A binder for this site on a Sphingomonadales carbonic anhydrase had to cover a chemically mixed surface, where nonpolar side chains lay among polar and charged groups on strands and loops. Burying such a surface strips away water, and the polar groups then need new partners.

Target sequence: MSSAAVASGWAYEGEHGAERWGDLDPAFATCARGTMQSPVDLGEANTTGAVSVSTSYHAAPLAILNNGHTVQANLPGGSTMQSGSKTFRLMQVHFHAQSEHTLNRRHFPLEAHFVHASDTAELAVLGVVFTWGAYSAELQKLIDAAPKTEAGPVEHAEVIFDPAKLLPQGEPGISVYRYMGSLTTPPCTEGVNWHVAVKPVEASEAQMAQLRAIMHDNARPVQPLNGRLLVASL

Starting minibinder, 78 residues: MRESRRAELRRMLKEDPERFERFLERLAEESLSRAFEEIVMSLFDRFMAAPGGLEDEEAVEEFMTRIVALIDVMFGDL

Co-folded model of the target and the binder:
Amino acid sequence: MSSAAVASGWAYEGEHGAERWGDLDPAFATCARGTMQSPVDLGEANTTGAVSVSTSYHAAPLAILNNGHTVQANLPGGSTMQSGSKTFRLMQVHFHAQSEHTLNRRHFPLEAHFVHASDTAELAVLGVVFTWGAYSAELQKLIDAAPKTEAGPVEHAEVIFDPAKLLPQGEPGISVYRYMGSLTTPPCTEGVNWHVAVKPVEASEAQMAQLRAIMHDNARPVQPLNGRLLVASL
Amino acid sequence: MRESRRAELRRMLKEDPERFERFLERLAEESLSRAFEEIVMSLFDRFMAAPGGLEDEEAVEEFMTRIVALIDVMFGDL
Repeated sequence: MSSAAVASGWAYEGEHGAERWGDLDPAFATCARGTMQSPVDLGEANTTGAVSVSTSYHAAPLAILNNGHTVQANLPGGSTMQSGSKTFRLMQVHFHAQSEHTLNRRHFPLEAHFVHASDTAELAVLGVVFTWGAYSAELQKLIDAAPKTEAGPVEHAEVIFDPAKLLPQGEPGISVYRYMGSLTTPPCTEGVNWHVAVKPVEASEAQMAQLRAIMHDNARPVQPLNGRLLVASL
Repeated sequence: MRESRRAELRRMLKEDPERFERFLERLAEESLSRAFEEIVMSLFDRFMAAPGGLEDEEAVEEFMTRIVALIDVMFGDL
């Protein structure tokens, strides 16, 4: 029972693959019937605006798991993202290979999801896509520490992980695409405030191959926009 | 007749909120995420302090929707 199988029986391919999720369990009905699902093709952006977020993320000892679907780093308190007038607290970062969001129907090799909640438990996700390029020392910490099969979370007190180093660099804010969507895994819960960074970050082809060997293919196909507002940063 | 996971947790909340609180504390400890702990326990504390509390069915459903989503985000298959 390796990376392709899950405890609830859902998977990314086969009889329990993404197109079948809504039929596997009544609790997953939103995966088939929801009208505000994620991911989407960002090439479908239908409005432009000055849309950015700012972050105040902090380094901490690494807590990491493999849940059978992804590699996930869980974060201590104190790291935040500001989106408009709302503050969201970072809870975890996890990964998908290939990317889940597409641009003009093209995938990137990897996508990170920085998952946050507000004080009233509103969910917000910052997605960051990766292109092949320069070696990422911070990504390598996760690759090296991740359990190879379902296990964890495990704390590595000597490994300091800084989620800010996986973000686009160089500007006070992060320009984003913004839309309302969902979790991209069952139960596909809607009401998620999505932000996807316009600027990709880099990691080497070898690093992305290492991570994909751990997680396998774990990208949900893009879903219909269904007339939702999808704002591209100016 | 088997209840959904959400229905089971809702029953626990209504019948034994102290047990529900300990369940959340255990999940928080297992997560190794103080951010999750702070959010989920604050959500619970605010819900329990609200007028009407467990008798307000609309508030219970709103709380359950939010708490289950947080658990799903951190743990996946709850």

All structures and outcomes here were predicted by a model, and none was measured. Each variant was made from the current lead, initially the starting design, and replaced it only by scoring above it.

The first variant combined S33A, A35G and R66M. The binder's loop residue S33 had hydrogen-bonded to the backbone of target L75, and A35 in helix 3 had touched target M91. R66 in helix 4 had bonded to the target's T120 backbone and rested on A121. The variant scored far below the lead. The model could not place it confidently, so lost hydrogen bonds and a helix loosened by glycine remained only possible causes.

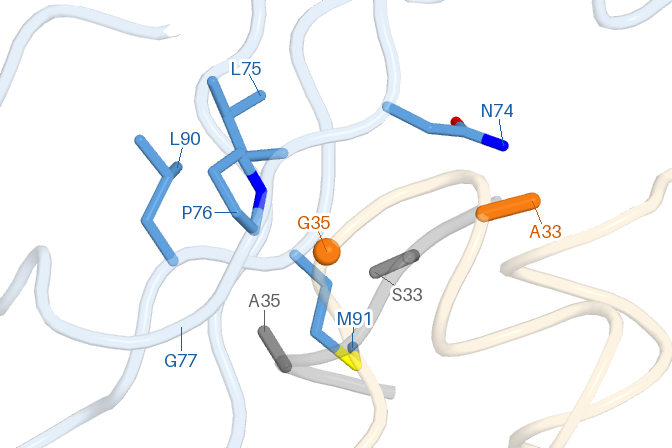
A35G and S33A are laid onto the earlier pose near target L75 and M91, with old side chains gray, new ones orange and target residues blue. Throughout, dashed lines are the polar contacts of just the one model drawn; the text goes by what most predictions agree on, which may be fewer bonds.

I39T and L70W changed two nonpolar binder residues: I39 had lain against target R89, M91 and A117, and L70 in helix 4 against target M91 and A121. The pair was expected to hurt greatly. Threonine hydrogen-bonded to target R89, and tryptophan extended to target A117 and L123, but binder A35, R66 and V73 lost some packing. The bulky ring may have displaced its neighbors.

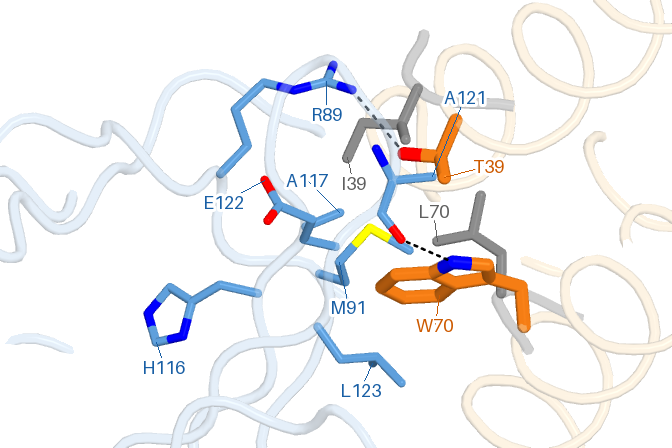
L70W and I39T are shown with target R89, M91, A121 and L123.

Next came E38P, L70Y and V73N. Binder E38 had formed a salt bridge with target R89, L70 had covered target M91 and A121, and V73 had nestled among target Q92, V115, L123 and L183. By the model, this variant was far less likely to bind. No reliable pose emerged, though a helical proline, a large ring and a polar group in a greasy hollow were all plausible liabilities.

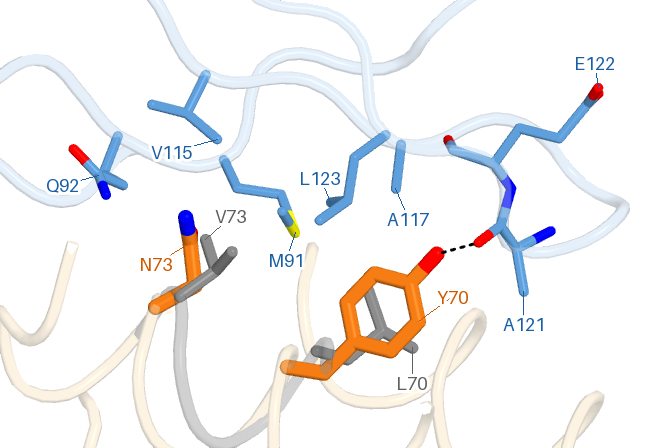
V73N and L70Y appear with target M91, Q92, V115 and L123.

E38L, I39L and D72Q altered the salt bridge, the adjacent isoleucine and a helix 4 aspartate that had touched target P187. The variant scored about level with the lead, which was retained. L38 made no steady contact, L39 shifted to target D119 and A121, and Q72 still met target P187. The salt bridge therefore seemed dispensable, at least in this combination.

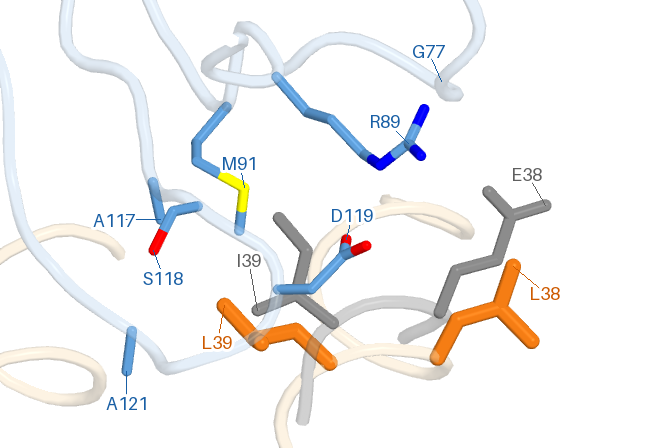
I39L and E38L are drawn near target R89, D119 and A121.

F36I and E38H replaced a helix 3 ring that had rested on target M91 and the glutamate paired with target R89. The change was computed to be strongly unfavorable. Both new side chains kept those partners, histidine through a hydrogen bond, but binder A35 lost target M91. Since removing the salt bridge had been tolerated before, the loss of phenylalanine was the likelier cause.

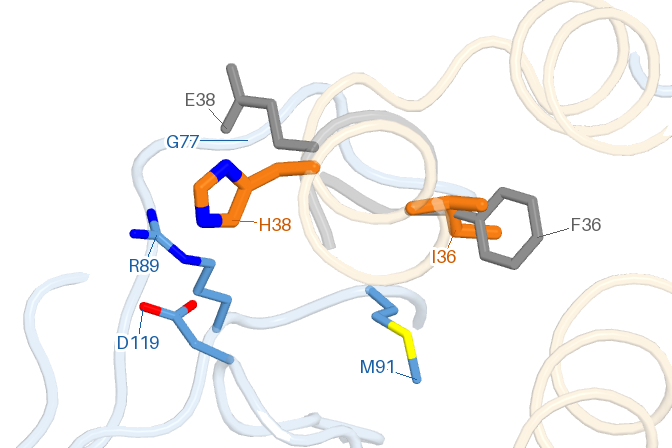
E38H and F36I are shown beside target R89 and M91.

E30D and R46K both preserved charge. Binder E30 in helix 2 had grazed target P153, while R46 in helix 3 had hydrogen-bonded to the target's D119 backbone. Predicted binding was essentially unchanged, and the lead stayed. D30 remained marginal and K46 had no steady partner, suggesting that this hydrogen bond contributed little.

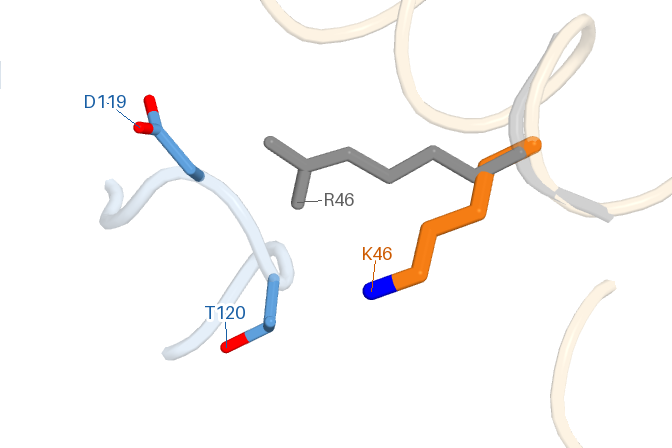
R46K appears with target D119 and T120.

F36Y and E38K returned to the binder positions facing target M91 and R89. This variant scored below the lead. Tyrosine still touched the methionine, while lysine brought its positive charge close to the arginine. Repulsion was a reasonable explanation, although the added hydroxyl could also have mattered.

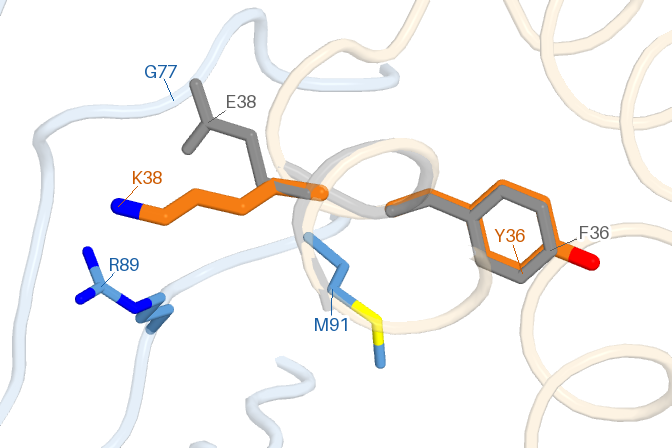
E38K and F36Y are drawn with target R89 and M91.

Another variant carried L32M, A69P and V73S. The binder's loop residue L32 had touched target A63, P153 and E155, A69 had brushed target L123 and T189, and V73 had filled the hollow by target V115. Together the mutations were expected to hurt. M32 lost target E155, P69 met target T189, and S73 kept its backbone bond to target Q92 but packed only against L123. Poorer filling and a proline within helix 4 may both have contributed.

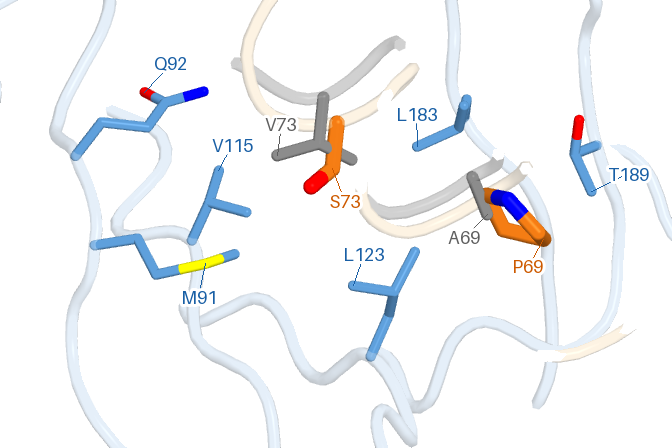
V73S and A69P are shown near target Q92, V115, L123 and T189.

E30R and F36V reversed the binder charge near target P153 and removed the ring lying on target M91. The result was computed to be strongly unfavorable. R30 stayed peripheral and V36 still reached target M91, but binder A35 traded that methionine for a backbone bond to target P76, and binder M74 lost target N74. As with isoleucine, a smaller, beta-branched residue at 36 may have supported the surrounding packing poorly.

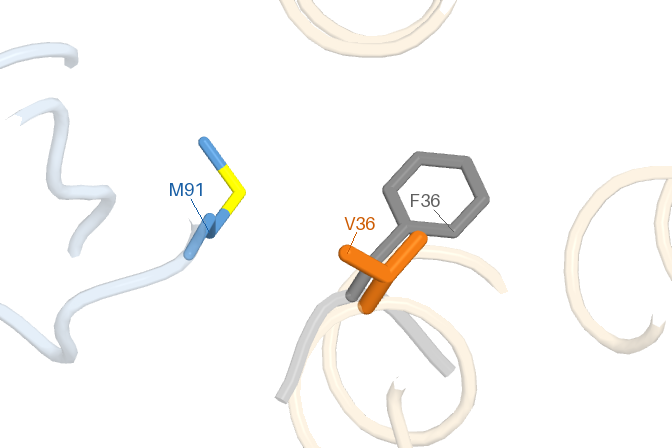
F36V is shown with target M91.

R46N and R66Y replaced the arginines that had bonded to the target backbone at D119 and T120. The model judged binding far less likely. Both bonds disappeared, although tyrosine still leaned on target A121. Because R46K had shed its bond without evident cost, suspicion fell mainly on position 66, where arginine could reach a backbone carbonyl.

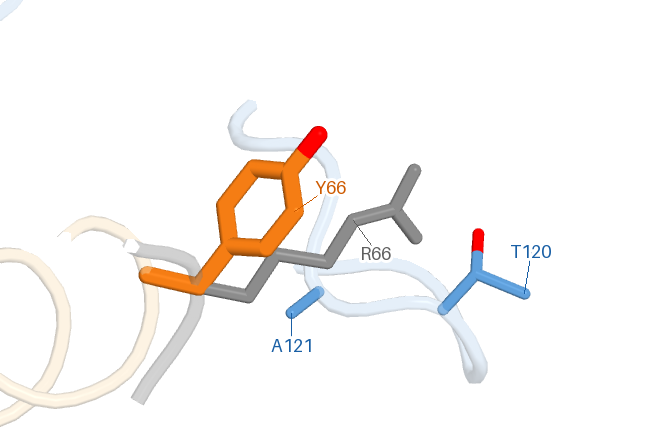
R66Y appears beside target T120 and A121.

E38D shortened the acid paired with target R89, and D72P replaced the aspartate against target P187. The variant scored below the lead. Both the salt bridge and the P187 contact survived, so the contacts did not explain the decline. Proline, lacking a backbone NH, may have disturbed helix 4.

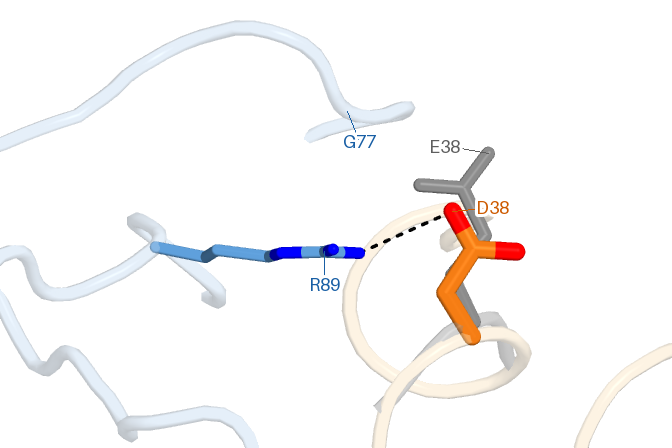
E38D is drawn with target G77 and R89.

I39Q, R46Y and M74Q followed. Binder I39 had packed around target A117, R46 had bonded to target D119, and M74 in helix 4 had lain across target N74, M91 and Q92. These mutations were expected to hurt severely. Q39 hydrogen-bonded to target R89 and S118, and Q74 to target N74, but Q74 left target M91, Y46 found no steady partner and binder E38 lost its salt bridge. The new bonds perhaps failed to repay the cost of burying polar amides.

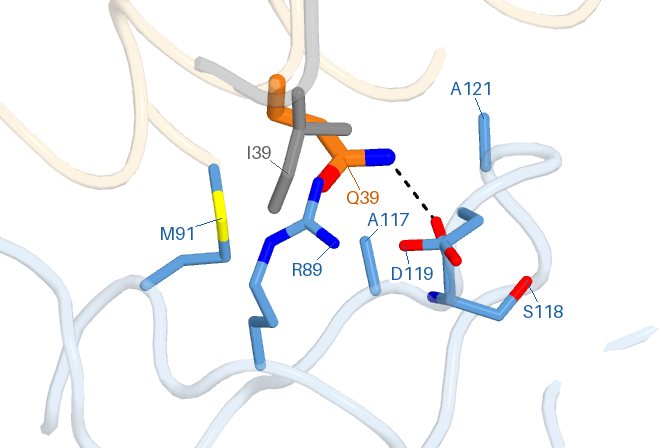
I39Q appears among target R89, M91, A117 and S118.

The next variant combined E3L, A35V and E37R. Binder A35 had touched target M91, while E3 in helix 1 and E37 in helix 3 had lacked steady partners. It was more likely to bind, by the model, and became the current lead. V35 packed against target G77, R89 and M91 and bonded backbone to backbone with P76, though binder I39 lost target M91. L3 met target P26 and A27 and made a backbone bond to D25, while R37 remained unengaged. Added nonpolar contact at 3 and 35 was a plausible cause, but neither mutation was tested alone.

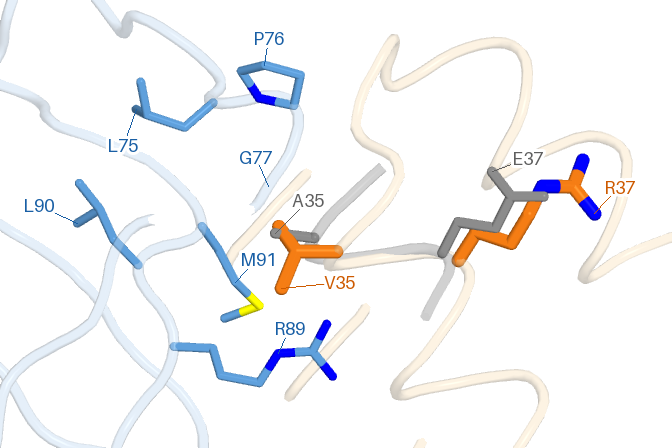
A35V and E37R are shown with target P76, G77, R89 and M91.

V35W and V73T changed the binder valines resting by target M91 and in the hollow at target V115. The variant scored far below the new lead. Tryptophan reached target G78 but lost M91 and the P76 bond. Threonine kept its backbone bond to target Q92 yet packed only against V115. Excess bulk at 35, a hydroxyl in the hollow, or both could have been responsible.

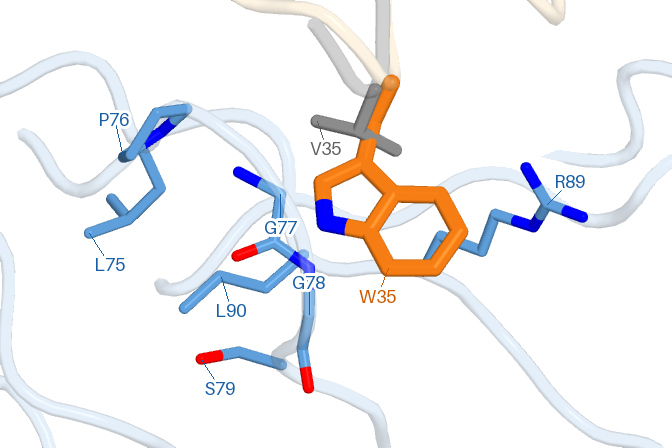
V35W is drawn near target P76, G77, G78 and R89.

E29D and E62D shortened glutamates in binder helices 2 and 4, neither of which had steadily touched the target. The pair was computed to be favorable and was carried forward. The aspartates made no steady contact either, so the interface offered no explanation.

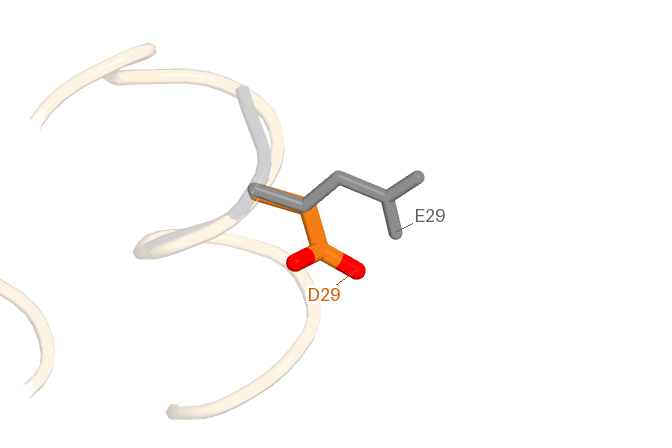
E29D is shown with no target residue close enough to draw.

I39N, L70F and M74F altered the binder isoleucine on target A117 and the leucine and methionine sharing target M91. By the model, binding became far less likely. N39 only grazed the target. Both rings packed against target M91, but position 74 lost its backbone bond to target Q72, and binder V35 lost target P76 and G77. Crowding and poorer packing at 39 were both possible causes.

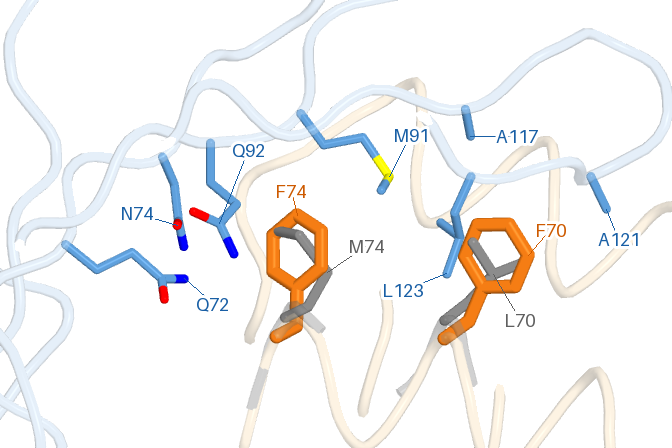
M74F and L70F appear with target Q72, N74, M91 and A121.

The best design carried E3L, E29D, A35V, E37R and E62D. It scored far above the start, and its interface was confidently predicted.

Final sequence: MRLSRRAELRRMLKEDPERFERFLERLADESLSRVFREIVMSLFDRFMAAPGGLEDEEAVEDFMTRIVALIDVMFGDL

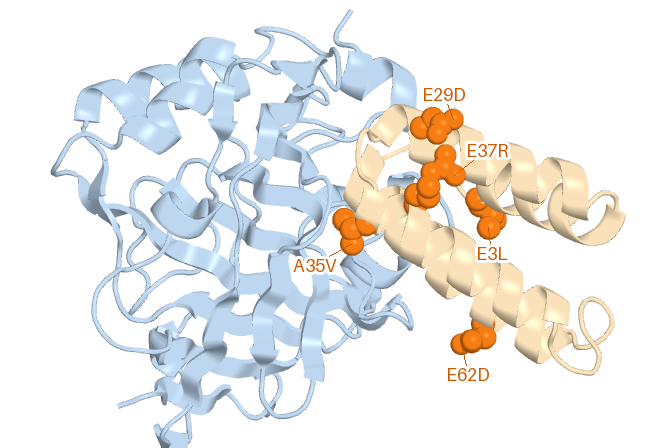
The final complex is shown with the target pale blue, the binder pale orange and the side chains that differ from the start as orange spheres.

The predictions favored closely fitted nonpolar side chains around target M91 and the neighboring hollow: binder V35, F36, L70, V73 and M74, with isoleucine or leucine at 39. At the rim they favored R66 reaching the target's T120 backbone, and perhaps L3 against target P26, while L32 and S33 were best left in place. The E38 salt bridge and R46 hydrogen bond seemed less important. Because mutations always came in groups, these preferences remained inferences. The model disfavored variants with polar residues at 39, 73 or 74, aromatic rings at 35, 70 or 74, beta-branched residues at 36, prolines within helices, or a positive charge facing target R89.